# Nanobody design against a Pseudomonas LytTR domain

The target was a LytTR family DNA-binding domain-containing protein from Pseudomonas, and the sequence used may represent just one domain of it. The site lay mostly on β-strands, with two short loops at its edge.

Target sequence: MQILVIKAEEHYVRITTSRGEELVLYRFSNALADVAEEDGSRVHRSYWVRRCAVVSRRTHGKNMELLMSNGVVVPVSRCYHELVNKMVRVQG

Starting nanobody (VHH): QVQLVESGGGLVQAGGSLRLSCAASGATSSLYLMTWFRQAPGKEREFVAAVDWSSGSTTYLPSVKGRFTISRDNAKNTVYLQMSSLKPEDTAVYYCGGLGNNPSNPYTSNQYWGQGTQVTVSS

This is the structural model for those sequences.
């Protein structure tokens, strides 16, 4: 079971995997530490994504969004735009 | 709002070919990305292919690359998925998806889904 997206939701994290979604009472900072060795990145104050699960990146004006392999759409904070551009360019 | 309607699913033998269609109607000028996803019984929905509506740029799930081709017909507001060398593992409900601009909230996109079309590949 592979984690695709982690989203911070107050005192919980929403963990999206290849098999479904779970809402877990857990701190986002701890979740980021748990996936520190995984091939993924924080892309928003509230989102972490797995690199290989990003299938498309779209920019409209100042906004950037990622389409994930399971159909989830993830916003990219401005401070992560350059990181995400490099991440997606390496994938192809 | 946008409506997406898939067609072209059915039963086909392994090694065969099938072409899926997705017709878009409504506020289609807002669409910027069209996709195919699939969901097999007991599995999560997975990305299959995407085409950028303006540039024509395409992206594929690695396991279908070389066997499936996504294409578009802008005049008909229709996206196709040409599937060849089909395998039993390709059996799934195939969903057309779309992303469009949201004029009411420029920080979000509108996401649309069709109802799905069944593809069954027999050995």
């Amino acid at each position: 079971m592979q984690i695709l997206v982690i989203k911070a939701e107050e005192h919980y994290v929403r963990i999206t995997t290849s098999r479904g979604e779970e809402l877990v009472l857990y701190r986002f900072s701890n979740a980021l530490a748990d996936v520190a060795e995984e091939d993924g990145s924080r892309v928003h104050r509230s989102y972490w994504v797995r690199r290989c699960a990003v299938v498309s990146r779209r920019t409209h004006g100042k906004n950037m969004e990622l389409l994930m392999s399971n159909g989830v759409v993830v916003p990219v904070s401005r401070c992560y735009h350059e990181l995400v551009n490099k991440m997606v360019r390496v994938q192809g | 709002q946008v409506q997406l309607v898939e067609s072209g699913g059915g039963l086909v033998q392994a090694g065969g070919s099938l072409r899926l269609s997705c017709a878009a109607s409504g506020a289609t000028s807002s669409l910027y990305l069209m996709t195919w996803f699939r969901q097999a019984p007991g599995k999560e929905r997975e990305f299959v292919a995407a085409v950028d509506w303006s540039s024509g740029s395409t992206t594929y799930l690695p396991s279908v690359k070389g066997r499936f081709t996504i294409s578009r017909d802008n005049a008909k507001n229709t996206v196709y998925l040409q599937m060849s060398s089909l395998k039993p593992e390709d059996t799934a409900v195939y969903y057309c998806g779309g992303l469009g601009n949201n004029p009411s909230n420029p920080y979000t996109s509108n996401q649309y889904w069709g109802q799905g079309t069944q593809v069954t590949v027999s050995s």

Residues are numbered sequentially along each chain, not by an antibody scheme. Every structure and outcome described here was computed by a prediction model, and none was measured.

The target offered a polar stretch at R58, H60, N63 and E65, next to the hydrophobic V55, L67 and V73. In the starting model, the nanobody's CDR1 and CDR3 covered the polar stretch. Its framework F37 lay on target L67, N70 and G71, F47 on target V55 and S69, and E44 on target S18 and R19. Each variant was made by substitution in the parent, meaning the best nanobody up to that point.

1. Y32->H + D52->Y + L99->P changed all three CDRs. Y32 had packed on target R58 and hydrogen-bonded to target E65, D52 had grazed R58, and L99 had rested on target V73. Predicted binding trailed the parent's by a wide margin, and the variant was dropped. The model could not place it with confidence. Proline may have distorted CDR3, or tyrosine crowded R58, but the effects could not be separated.

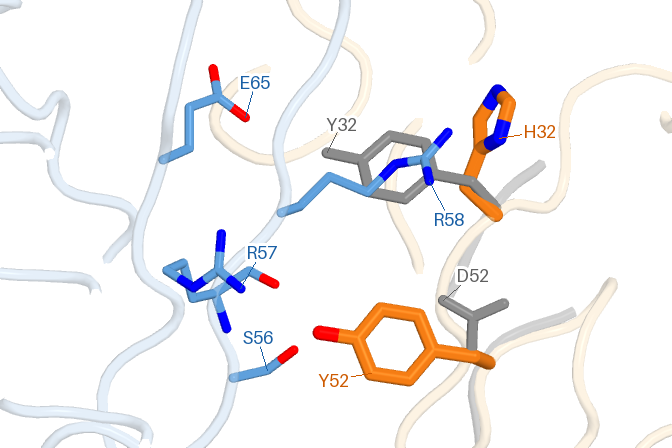
Y32->H and D52->Y laid onto the parent's pose near target S56, R57, R58 and E65, with old side chains gray, new ones orange and target residues blue. Only one of the repeated predictions is pictured each time, with dashes for its possible hydrogen bonds; some don't hold up in repeat predictions, and the text doesn't count them.

2. L33->V shortened a CDR1 side chain that only brushed target S56 and L67. The model expected binding to fall sharply, so leucine stayed. No reliable pose emerged, and such light contacts hardly explained the loss. Leucine may have supported the surrounding loops in a way that the shorter, β-branched valine could not.

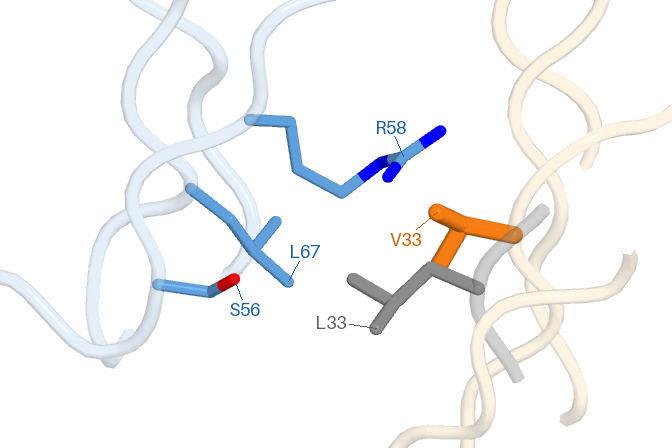
L33->V with target S56, R58 and L67.

3. Y32->V + L33->V + D52->Y removed the tyrosine that engaged target R58 and E65, along with two residues that lightly touched target S56, L67 and R58. The predicted outcome was a large loss of affinity, with no trustworthy pose, and the parent stood. L33->V had been damaging alone, so this said little about the other two substitutions.

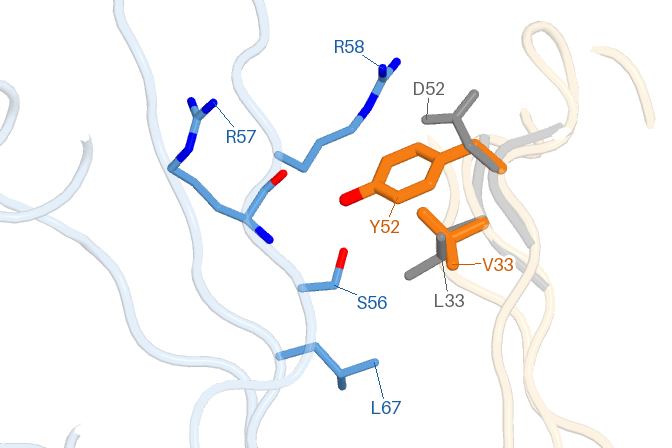
D52->Y and L33->V laid onto the parent's pose, with target S56, R57, R58 and L67.

4. N101->A + P106->L + Y107->H altered CDR3, where N101 had packed on target H60, the backbone of P106 had hydrogen-bonded to target N63, and Y107 had leaned on N63. The parent was predicted to be the better binder and was kept. The variant's placement was uncertain. Trimming two side chains and freeing the proline's backbone may together have loosened the loop.

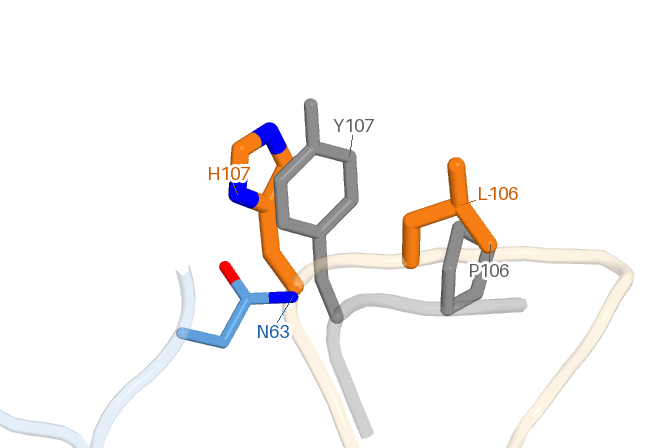
Y107->H and P106->L beside target N63.

5. L33->M + N101->D + Q111->K replaced the light contact with target S56 and L67, the packing on target H60, and a hydrogen bond to the backbone of target G71, respectively. Modelled binding fell far short of the parent's, and the variant was discarded. It had no dependable pose. Lysine may have been a poor replacement beside target L67 and V73, though either companion could also have been responsible.

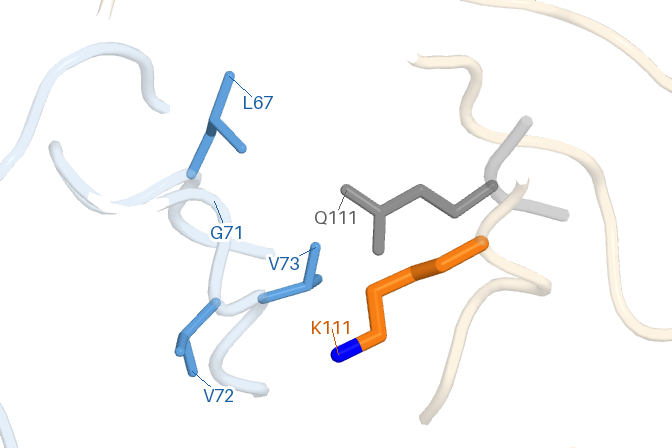
Q111->K with target L67, G71, V72 and V73.

6. T59->H + L99->I + Y107->E changed a CDR2 threonine that skimmed target V55, the leucine on target V73 and the tyrosine on target N63. The model expected a steep drop in binding, and the parent remained. With no convincing complex to inspect, the cause was open. Isoleucine branches closer to the backbone than leucine, and glutamate may have been repelled by target E65.

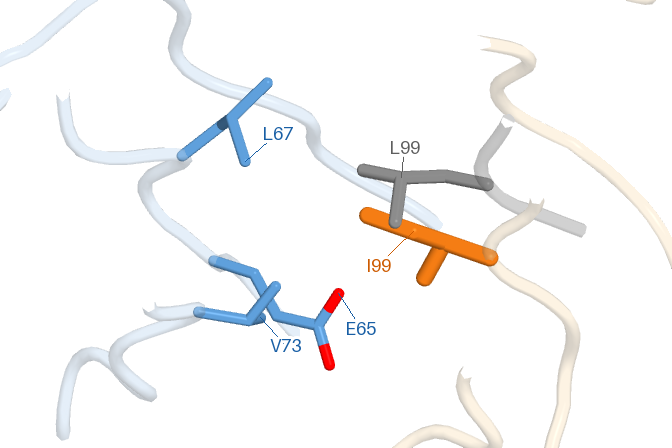
L99->I with target E65, L67 and V73.

7. Y32->F + L33->D + N101->Q took the hydroxyl from the ring that bonded to target E65, put a charge where leucine had brushed target S56 and L67, and lengthened the residue on target H60. A large loss of affinity was predicted, and none was retained. The model settled on no clear pose. Phenylalanine could not have made the E65 bond, and aspartate probably suited the leucine's surroundings poorly.

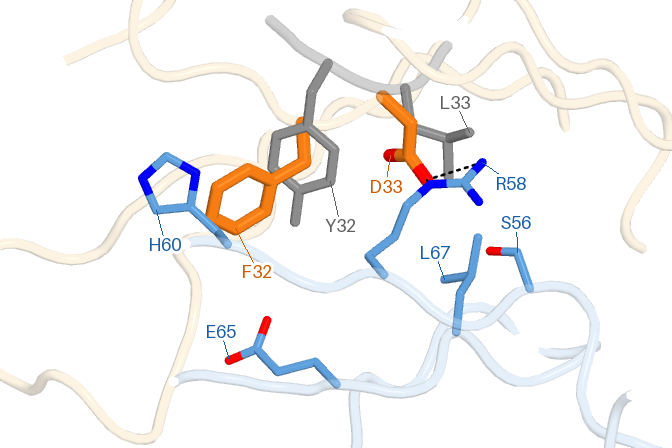
Y32->F and L33->D with target S56, R58, H60, E65 and L67.

8. Y107->R exchanged the aromatic ring against target N63 for a long cationic side chain. The variant was predicted to roughly match the parent, which was kept. Arginine still packed on N63, and the nanobody's N101 gained a hydrogen bond to target R58. This contact apparently did not require a ring, perhaps because arginine offered a comparable flat surface.

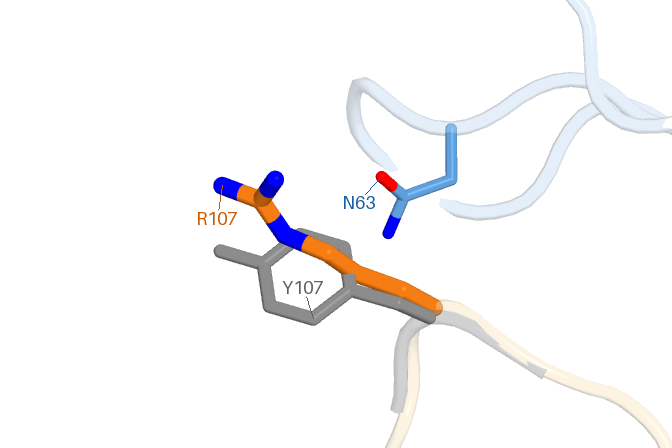
Y107->R beside target N63.

9. Y32->H + S104->T + P106->T replaced the tyrosine on target R58 and E65, a serine with no lasting target contact, and the proline whose backbone bonded to target N63. Predicted binding surpassed the parent's, and this variant became the new parent. H32 gave up E65 but hydrogen-bonded to target R58 and H60, made a further backbone bond to R58, and packed on H60. T106 preserved the N63 bond, while T104 stayed clear of the target. A compact ring able to donate and accept hydrogen bonds plausibly suited this polar patch. However, Y32->H had also been part of variant 1, and no single substitution could be credited.

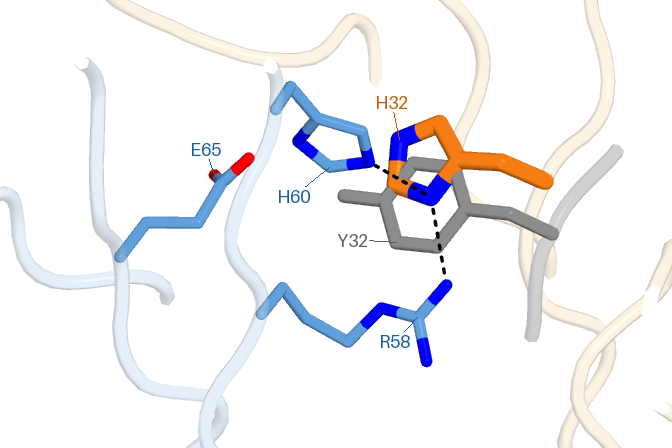
Y32->H with target R58, H60 and E65.

10. H32->D + T106->Y + Q111->Y changed the residues bonded to target R58 and H60, to target N63, and to the backbone of target G71. The model expected binding to fall a long way, so the parent was unchanged. No credible pose was found. Whatever attraction aspartate had for R58, it may have been outweighed by the lost histidine ring or the two bulky tyrosines.

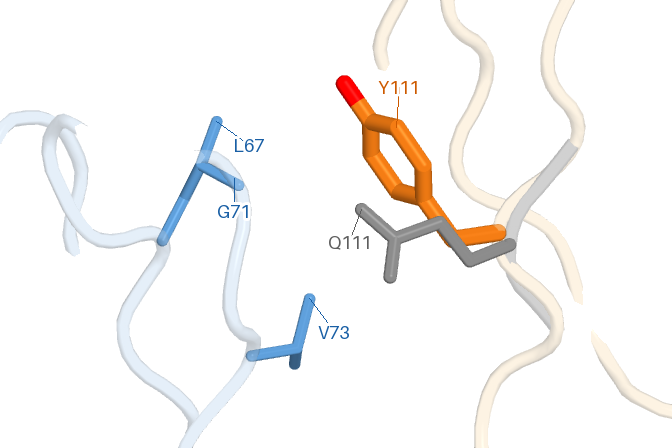
Q111->Y laid onto the parent's pose, with target L67, G71 and V73.

11. H32->K + D52->L + Y107->N replaced the histidine on target R58 and H60, an aspartate that in this parent formed a salt bridge with R58, and the tyrosine on target N63. The prediction was a large loss of affinity, and the variant was set aside. It could not be positioned reliably. Adding a positive charge near R58 while removing a negative one may have contributed.

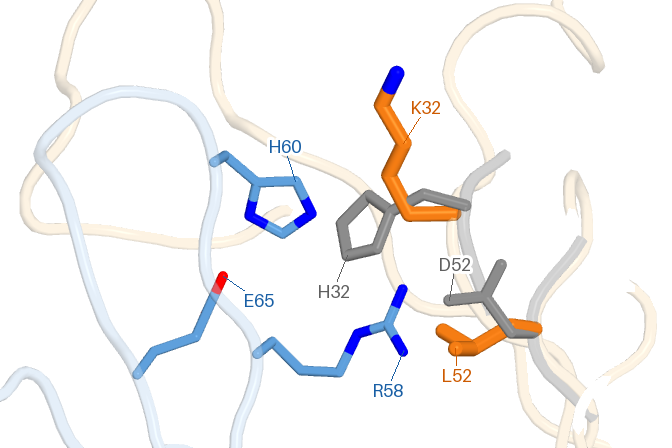
H32->K and D52->L laid onto the parent's pose, with target R58, H60 and E65.

12. T35->F + T106->Q + T108->K replaced three threonines. T35 had just reached target L67, the backbone of T106 had bonded to target N63, and T108 had grazed target E65. The parent was predicted to bind better and was retained. F35 did pack on L67, but the backbone bond from Q106 moved to target H60, and K108 made only glancing contact with E65. Elsewhere, H32 lost its backbone bond to target R58 and its packing on H60, and L33 came off R58. In return, H32 packed on R58, N101 bonded to it, and F37 reached target S69. These exchanges did not clearly explain the decline.

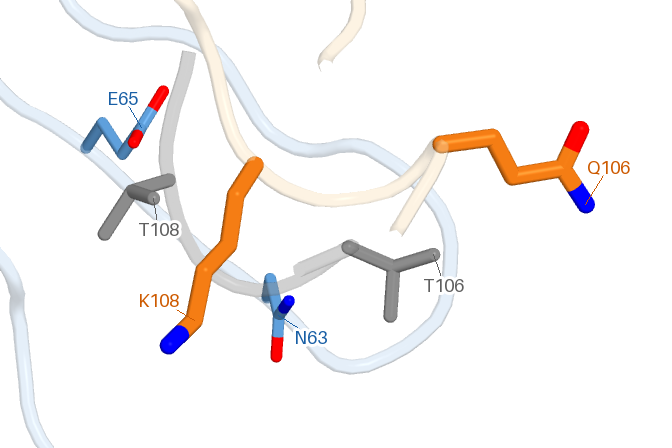
T106->Q and T108->K with target N63 and E65, the parent laid onto the variant's pose.

13. T59->F put a large aromatic side chain where threonine had skimmed target V55. Predicted binding lagged far behind the parent's, and threonine stayed. The model gave no secure pose. There may have been too little room for a ring beside V55, which would also fit the histidine tried in variant 6.

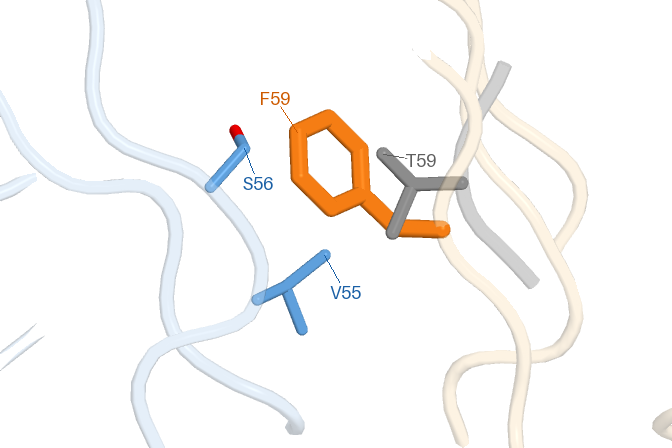
T59->F with target V55 and S56.

14. D52->R reversed the charge of the CDR2 residue that formed the salt bridge with target R58. The model expected binding to rise, and the variant became the parent. R52 hydrogen-bonded to the backbone of target R57. H32 now packed on R58 and N101 bonded to it, while H32 lost its backbone bond to R58 and its packing on target H60, and L33 left R58. Those same shifts had accompanied a decline in variant 12, so the bond to R57 was the likelier source of the gain. Arginine's length and hydrogen-bond donors probably let it reach a main chain that aspartate could not use.

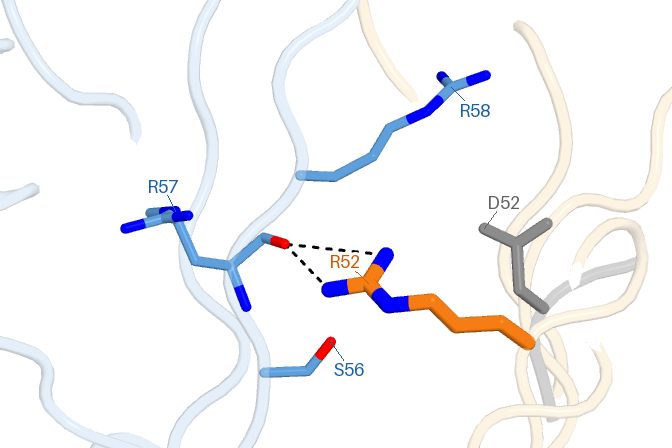
D52->R with target S56, R57 and R58.

15. H32->F + S57->T + Q111->Y changed the histidine on target R58, a CDR2 serine without a persistent target contact, and the glutamine bonded to target G71. The predicted outcome was a large loss of affinity, and the parent was kept. The pose was unresolved. Phenylalanine offered a ring but no side-chain hydrogen bond, and Q111->Y had also appeared in variant 10, so either was a plausible cause.

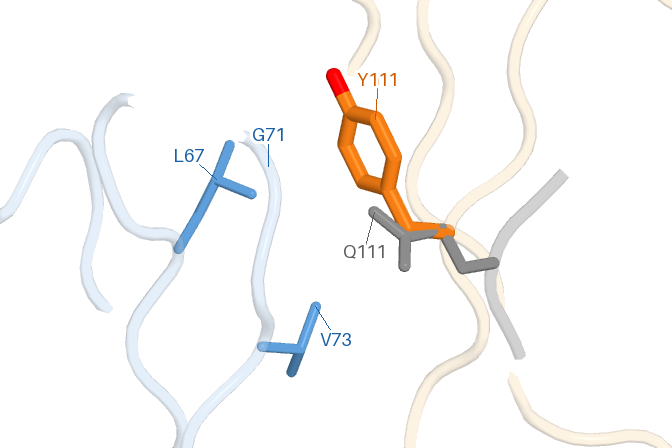
Q111->Y with target L67, G71 and V73.

16. L33->Y + Y107->F + T108->V altered three residues that in this parent touched the target only lightly, at S56 and L67, at N63, and at E65, respectively. The parent was predicted to be much the better binder and stayed in place. No firm pose resulted, and the old contacts explained little. Given variant 2, disturbing L33 was a reasonable suspect, although two CDR3 hydroxyls were also lost.

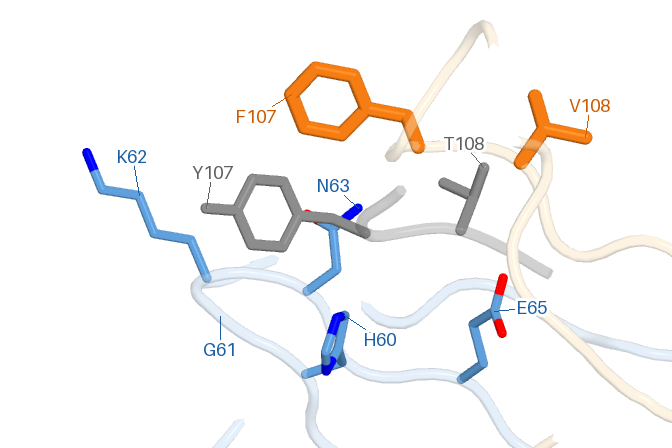
Y107->F and T108->V laid onto the parent's pose, with target H60, G61, K62, N63 and E65.

17. R52->P replaced the arginine bonded to the backbone of target R57. Modelled binding was weaker than the parent's, so arginine was retained. Proline made no lasting contact with the target. This supported the value of the R57 bond, though proline may also have constrained CDR2.

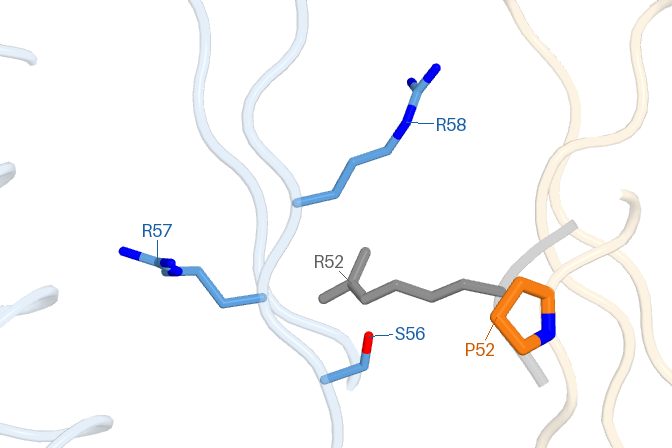
R52->P with target S56, R57 and R58.

18. H32->L + R52->I + Y107->M put hydrophobic side chains in place of those bonded to target R58 and R57 and the one grazing target N63. The model expected binding to drop heavily, and the variant was not adopted. It could not be confidently placed, probably because neither leucine nor isoleucine could replace the side-chain hydrogen bonds to that strand.

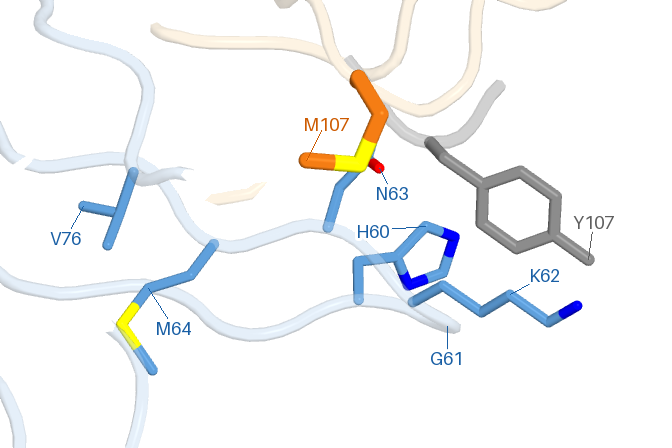
Y107->M laid onto the parent's pose, with target H60, G61, K62, N63, M64 and V76.

The best design overall was variant 14, carrying Y32->H + D52->R + S104->T + P106->T. It was predicted to bind far better than the starting nanobody, although its modelled interface was only moderately confident.

Final sequence: QVQLVESGGGLVQAGGSLRLSCAASGATSSLHLMTWFRQAPGKEREFVAAVRWSSGSTTYLPSVKGRFTISRDNAKNTVYLQMSSLKPEDTAVYYCGGLGNNPTNTYTSNQYWGQGTQVTVSS

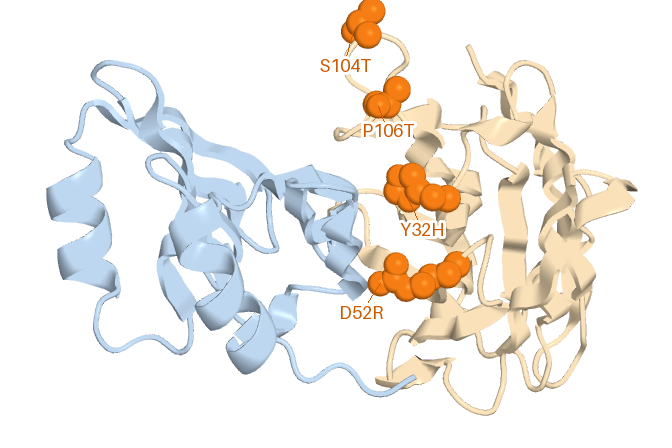
The whole final complex, with the target pale blue, the nanobody pale orange and the side chains that differ from the start as orange spheres.

The predictions favored a nanobody with well-placed hydrogen-bonding groups along target R57 and R58. Arginine at nanobody position 52, reaching the R57 backbone, was the only substitution shown to help on its own, and it outdid an aspartate that formed a salt bridge. Histidine at 32 and asparagine at 101 both bonded to target R58, though neither was tested alone.

The rest of the interface came from the nanobody's aromatic F37 and F47 on the target surface around V55, L67 and S69 to G71, E44 against target S18 and R19, and the small polar S109 bonded to target E65. These four were never varied. The amide of Q111 bonded to the target G71 backbone, and every combination that replaced it fared poorly.

The predictions also favored keeping the nanobody's L33 and T59 despite their light contacts, while position 107 tolerated arginine as well as tyrosine. They argued against valine at 33, a bulky ring at 59 and proline at 52 and, on the weaker evidence of combined substitutions, against purely hydrophobic side chains at 32 and 52.